Biochemist: The target is a bacterial isochorismatase hydrolase, with this sequence: MDLNKTALILIDLQKESDFGVQGVEQVVENAKSLIHECRSHNLPIIYTRQINRSDGAGLSIGEPLKEDGTPVFYSTDTEDYKVFDELTPHEEDIVVDKHRWSAFYDTSLDLYLRNLGIEHVIIGGLVTDGCLMTSVFDAYFRDYQVNLVKDICATTNTGAHMSSMLIMANWVYNLKVYDTQELIKKLNGEEHRVWEATEPDSLQFTPDNLKETFEKLSK

The starting minibinder is: GIEALRREFRAIIARAREILNAGLPPDEQEAESEAARIRAGKALMLFKLYEDDADEDLRALVKEVKRLKEELWREVQRNDERRRRQ

This is the structural model for those sequences.
Amino acid sequence: MDLNKTALILIDLQKESDFGVQGVEQVVENAKSLIHECRSHNLPIIYTRQINRSDGAGLSIGEPLKEDGTPVFYSTDTEDYKVFDELTPHEEDIVVDKHRWSAFYDTSLDLYLRNLGIEHVIIGGLVTDGCLMTSVFDAYFRDYQVNLVKDICATTNTGAHMSSMLIMANWVYNLKVYDTQELIKKLNGEEHRVWEATEPDSLQFTPDNLKETFEKLSK
Amino acid sequence: GIEALRREFRAIIARAREILNAGLPPDEQEAESEAARIRAGKALMLFKLYEDDADEDLRALVKEVKRLKEELWREVQRNDERRRRQ
């Protein structure tokens, strides 16, 4: 990982997740540690935000609405669209607002990454099986080397979290999976644990062995 | 409605406390915790439809449900750590 060509991308670490996402407090603690460490190495730090305008402009077809016609989720007339207070972006950080799941879809994210000369992305965020996963695939399609931070990702249930992590790790070539503390060790030139595939399609799973297979990502 | 949701939150709180205090075997604890966390998440999402009309009592129940959902999740993580050390 060439740090001069590496950026941290934080997907949708927003207050909305308090209503259904599991493990949010740990995600926030881990993200805080990783942001601090990445900033100390002068890595660009990019936040994405899912934004649903309260006037309805730009909403997806079928977006759930309250009785007053405003969006149920991430509405700009609420606090829910805001980044967690503990993770408040600094002035020098890049914030990318989006109206679809992938952080690359109809946004300037790819422009920023190319302009900064980025070839490697460190990525995590919410939710694992939605905005995070679609953004990982879009990064892969654009030939970014993906470094997925497993314990900065979360979703509404363990089945979706485990399965989406395994799908990404199985099919995104040259993807690496870290826990936050192991990535911090790597950034500091220390011995660390990382998961990477030794052969194609090595993470096949069944309903009965999903958790066991998922645990391989931490070995 | 709001009153049905209030009853649901109280039931979720009671169930979460039972699970945390029961000393269940790890596999059983994980299953009961997951069911309780999914139940809580669904109720929390339903609350989003009524949050503008919520009184302070309902908001306090929501805060406690969120806290217990996280505690249930953390206990599963502690059990996973214990298994790894074996």

Structural biologist: Every structure and outcome here comes from prediction, and none has been measured.

Biochemist: What does W73→Y do in the binder's third helix?

Structural biologist: It is predicted to be harmless. The tryptophan lies against the target's Q22, G23 and Q26. The smaller tyrosine still covers Q22 and G23, so reaching Q26 seems dispensable. With nothing gained, the starting design remains the running best.

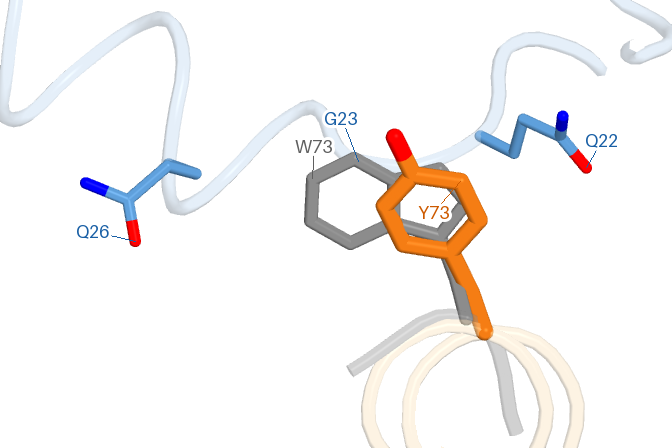
W73→Y beside target Q22, G23 and Q26, with the old side chain in gray, the new one in orange and target residues in blue. These views use one predicted model apiece and draw its polar contacts as dashes; the discussion ignores those that don't recur across predictions.

Biochemist: And F47→I, in the second helix?

Structural biologist: The design ranks about the same. The phenylalanine rests on target F19, whereas isoleucine makes no lasting contact with the target. That aromatic pairing appears optional, perhaps because binder L44, M45 and K48 also surround F19. F47 stays.

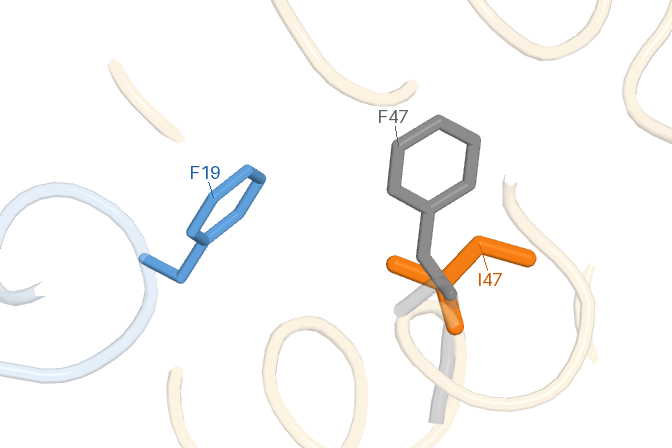
F47→I next to target F19.

Biochemist: How does S33→A fare?

Structural biologist: The calculation is indifferent to it. Neither side chain at this second-helix position has a steady contact with the target. Alanine generally suits a helix better than serine, but no benefit shows, and the mutation is dropped.

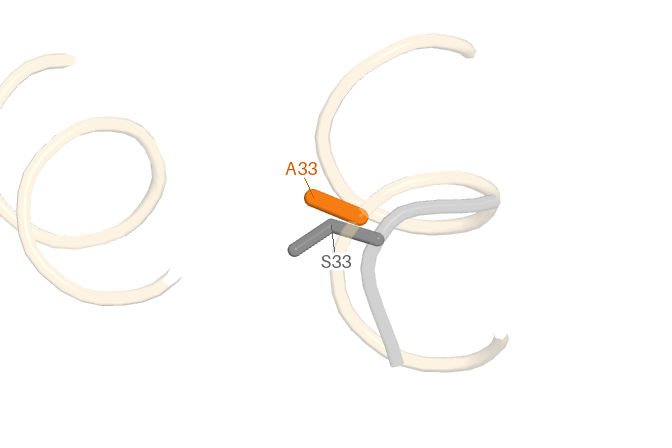
S33→A, with no target residue near enough to be drawn.

Biochemist: What about F47→I together with K48→Y?

Structural biologist: The pair is strongly disfavored, and the binder can no longer be placed reliably. Binder K48 forms salt bridges with target E16 and D80, lies against F19 and V72, and hydrogen-bonds to the V72 backbone. Tyrosine is bulky and has no positive charge to offer those acids. Since F47→I alone is tolerated, K48→Y is the likely cause. Neither is kept.

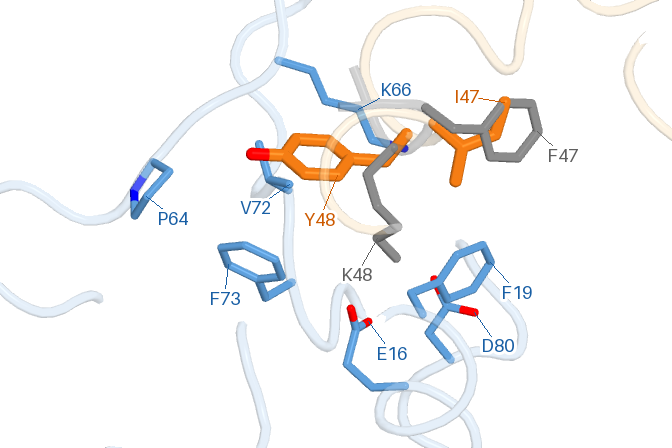
K48→Y and F47→I laid onto the earlier design's pose, near target E16, F19, V72 and D80.

Biochemist: The next round has L49→P, also in the second helix.

Structural biologist: That leaves the ranking essentially unchanged. The leucine only grazes target V72, and the proline grazes target K66. Binder F47 loses its contact with F19, while binder D52 no longer sits near the like-charged target D68. Proline usually strains a helix, and the contacts don't explain why it is tolerated here. L49 is retained.

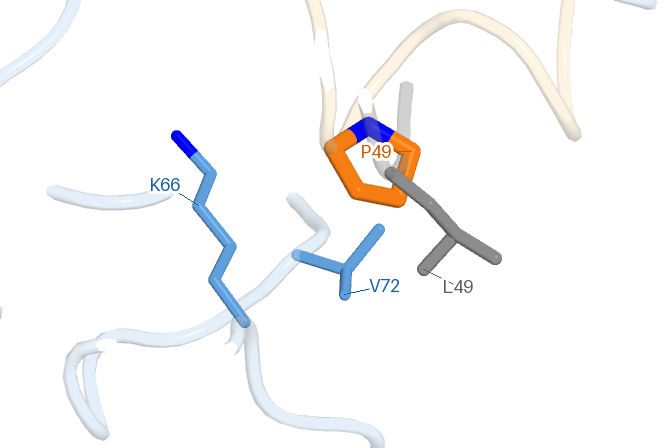
L49→P near target K66 and V72.

Biochemist: What happens with F47→H?

Structural biologist: The modelled interface deteriorates sharply, leaving no dependable binding position. Histidine replaces the ring that touches target F19 with a more polar one. Isoleucine is accepted without that contact, so my inference is that this position needs hydrophobic character more than it needs a ring. The starting design is still the running best.

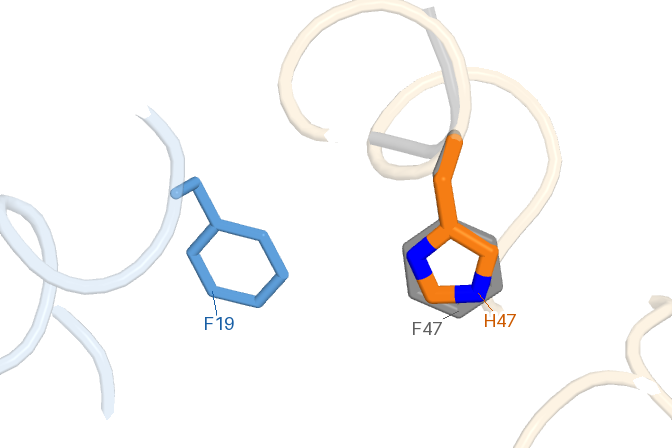
F47→H laid onto the earlier design's pose, beside target F19.

Biochemist: And E34→Q, earlier in that helix?

Structural biologist: It is predicted to impair binding severely, and the placement of the binder becomes uncertain. Binder E34 sits against target T158 and hydrogen-bonds to both its side chain and its backbone. Glutamine has nearly the same shape, but it loses the charge and swaps an accepting oxygen for a donating amide group. The site probably needs a carboxylate to accept those bonds, so E34 stays.

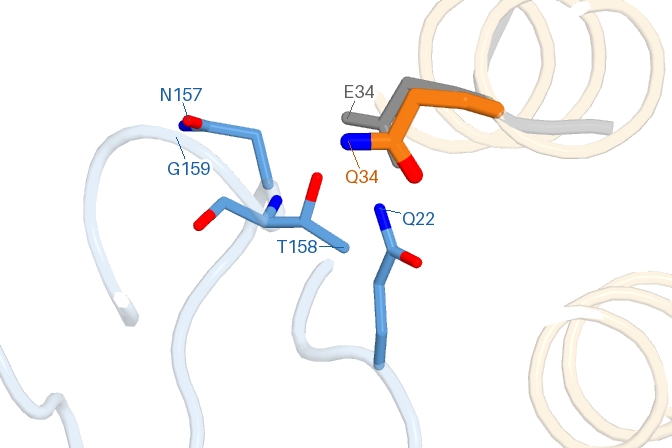
E34→Q laid onto the earlier design's pose, near target Q22, N157, T158 and G159.

Biochemist: Back on the third helix, what does W73→F give?

Structural biologist: No real change in rank. Like tyrosine, phenylalanine covers target Q22 and G23 without reaching Q26. Binder D80 also loses its proximity to the like-charged target E215. Each aromatic residue does about equally well, suggesting that a flat face over this loop is enough. The tryptophan remains.

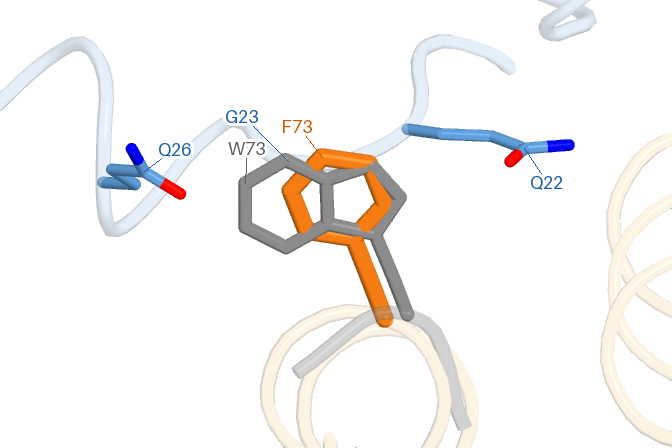
W73→F beside target Q22, G23 and Q26.

Biochemist: How about R37→M, in the second helix?

Structural biologist: The modelled interface improves. Arginine lies along target Q22 and hydrogen-bonds to it, and methionine keeps the packing without the bond. A flexible, uncharged chain may fit there without the cost of partly burying a charge. This variant becomes the running best.

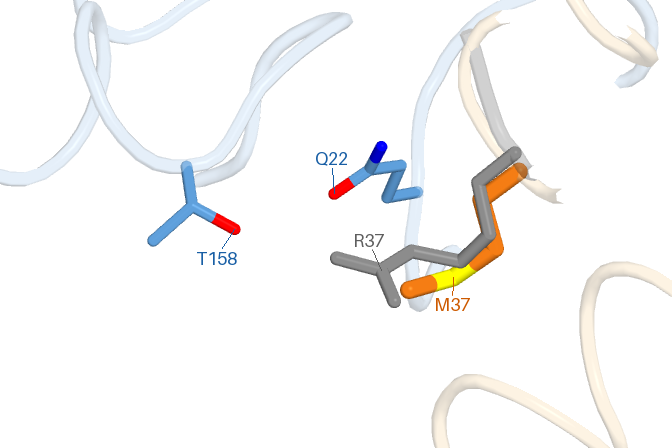
R37→M near target Q22 and T158.

Biochemist: On that background, what do K66→A and E70→R do in the third helix?

Structural biologist: Together they are predicted to be harmful. Binder K66 lies against target D18 and F19 and forms a salt bridge with D18, all of which alanine gives up. Binder E70 nestles against target G23 and E25 and hydrogen-bonds to the backbone of G23, V24 and E25, whereas arginine only brushes E25. Removing the like charge beside E25 and gaining a backbone hydrogen bond between binder M37 and target Q22 apparently don't compensate. The loss can't be assigned to either mutation alone, and both are discarded.

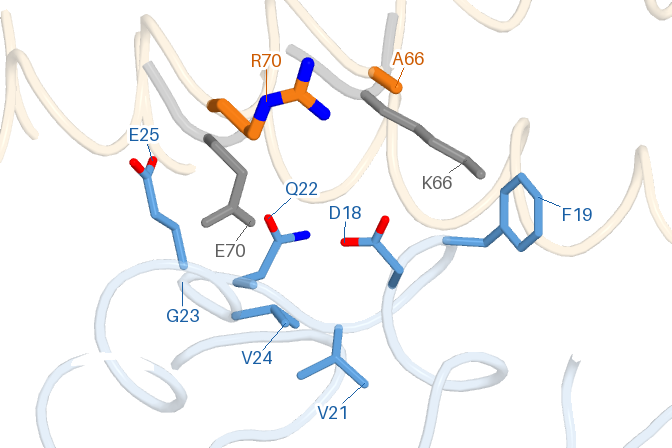
E70→R and K66→A beside target D18, F19 and the stretch from V21 to E25.

Biochemist: What is the result of M45→E?

Structural biologist: It ranks far lower, with no trustworthy arrangement of the complex. In the running best, this second-helix methionine rests on target F73, and it also touches F19 in the starting design. A carboxylate among those rings would probably shed water without finding a polar partner. M45 is kept.

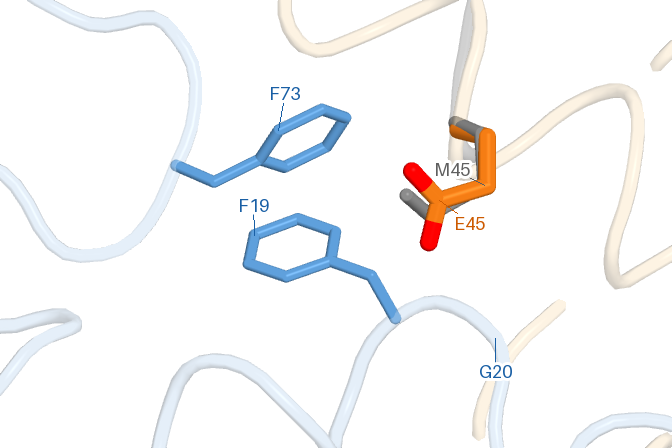
M45→E laid onto the earlier design's pose, near target F19, G20 and F73.

Biochemist: And E51→R, further along that helix?

Structural biologist: This one is favored by the calculation. The glutamate sits close to target D80, acid against acid, and arginine turns that into a salt bridge, which is the likely reason. Binder K48 and L49 stop packing against target V72, and binder D52 is no longer near target D68. The running best now carries R37→M and E51→R.

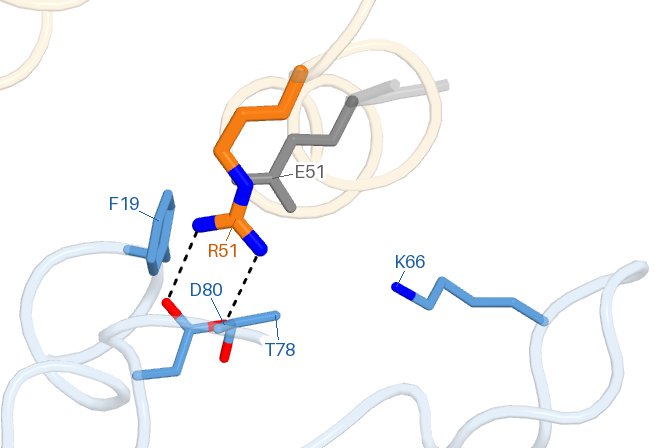
E51→R near target F19, K66, T78 and D80.

Biochemist: What does K48→N do to that design?

Structural biologist: It is predicted to impair binding greatly. The short, neutral asparagine hydrogen-bonds to target D80, but the lysine's salt bridges to E16 and D80 are gone, along with its F19 packing and its bond to the V72 backbone. Binder R51 now leans on F19 without making up the loss. Taken with the tyrosine variant, this suggests that the position needs both reach and positive charge. K48 stays.

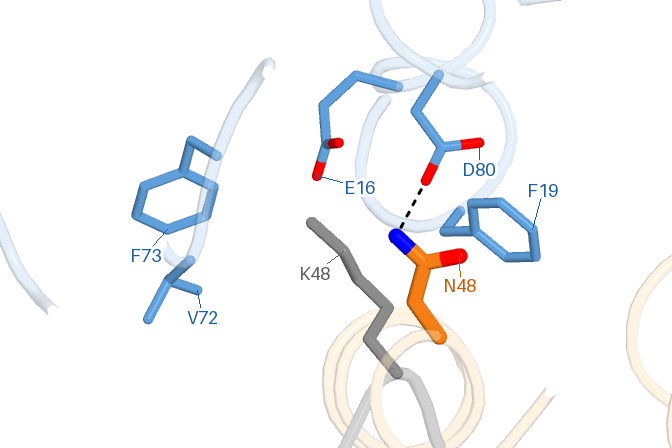
K48→N among target E16, F19, V72, F73 and D80.

Biochemist: The next round pairs Q29→F with L46→A, both in the second helix.

Structural biologist: The variant ranks higher. Neither position has a steady target contact before or after, and the differences appear on the third helix. Binder R74 trades its salt bridge with target E25 for one with target E29 and hydrogen-bonds to Q26, while binder E70 gains a bond to the Q26 backbone. The helices may settle a little differently, but that is an inference, and neither mutation can be credited alone. Both join the running best.

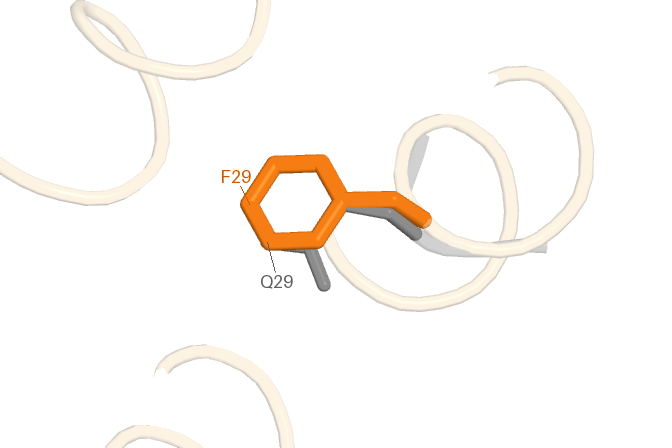
Q29→F, with no target residue close enough to be shown.

Biochemist: What about E30→M, next door?

Structural biologist: It is predicted to be harmless, though no help. Binder E30 lies against target K211 and forms a salt bridge with it, while methionine hardly reaches it. Binder R74 regains its bridge to target E25, and the bonds from E70 and R74 to Q26 disappear. So neither the E30 salt bridge nor those bonds seem essential, which leaves the preceding round's gain without a firm explanation. E30 is retained.

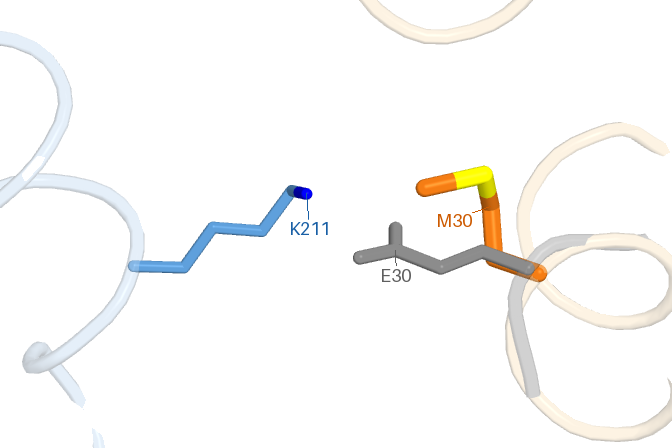
E30→M beside target K211.

Biochemist: And R51→E?

Structural biologist: The reversal is disfavored by the calculation. The salt bridge with target D80 gives way to like charges side by side again. Binder R74 also regains its bridge to target E25, and binder E70 loses its bond to the Q26 backbone. Arginine outranks glutamate in both backgrounds, which supports charge matching as the explanation. R51 stays.

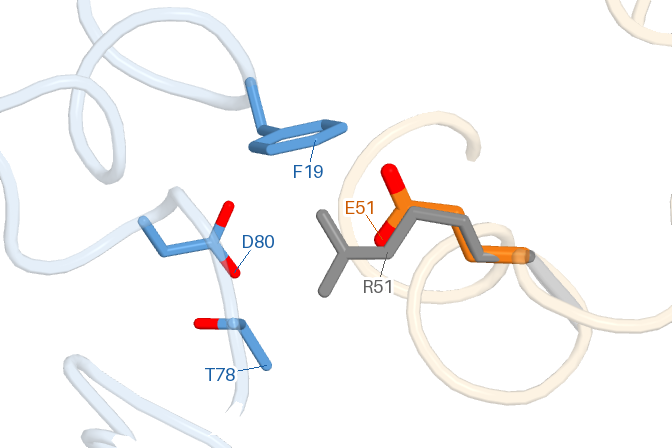
R51→E near target F19, T78 and D80.

Biochemist: Which design comes out best overall?

Structural biologist: The one carrying Q29→F, R37→M, L46→A and E51→R. It ranks far higher than the start, and its interface is modelled with confidence. Its sequence is: GIEALRREFRAIIARAREILNAGLPPDEFEAESEAAMIRAGKALMAFKLYRDDADEDLRALVKEVKRLKEELWREVQRNDERRRRQ

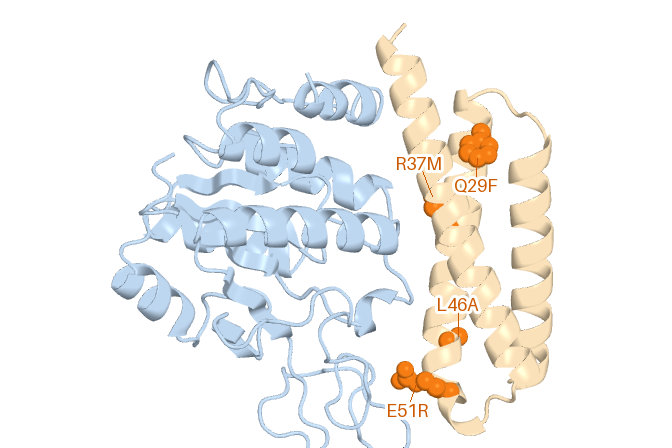
The whole final complex, with the target in pale blue, the binder in pale orange and the side chains that differ from the start as orange spheres.

Biochemist: So what does this target want from a binder?

Structural biologist: The predictions favor positive charge facing target E16 and D80, supplied by lysine at binder position 48 and arginine at 51. They favor hydrophobic side chains around target F19 and F73, with methionine at 45 and phenylalanine or isoleucine at 47. Target T158 is best met by glutamate at 34. Along target Q22, methionine does better than arginine at 37, and tryptophan, tyrosine or phenylalanine serves at 73.

Binder K66 and E70, which engage target D18 and the backbone of the nearby loop, are favored as a pair over alanine and arginine. So are F29 and A46 over the original residues, apparently indirectly. Positions 30, 33 and 49 tolerate the replacements tried.

The calculations argue against a neutral residue at 48, an acid at 45 or 51, histidine at 47 and glutamine at 34. Salt bridges differ in their predicted worth: the one to target K211 from position 30 can be spared, while those at target E16 and D80 appear central.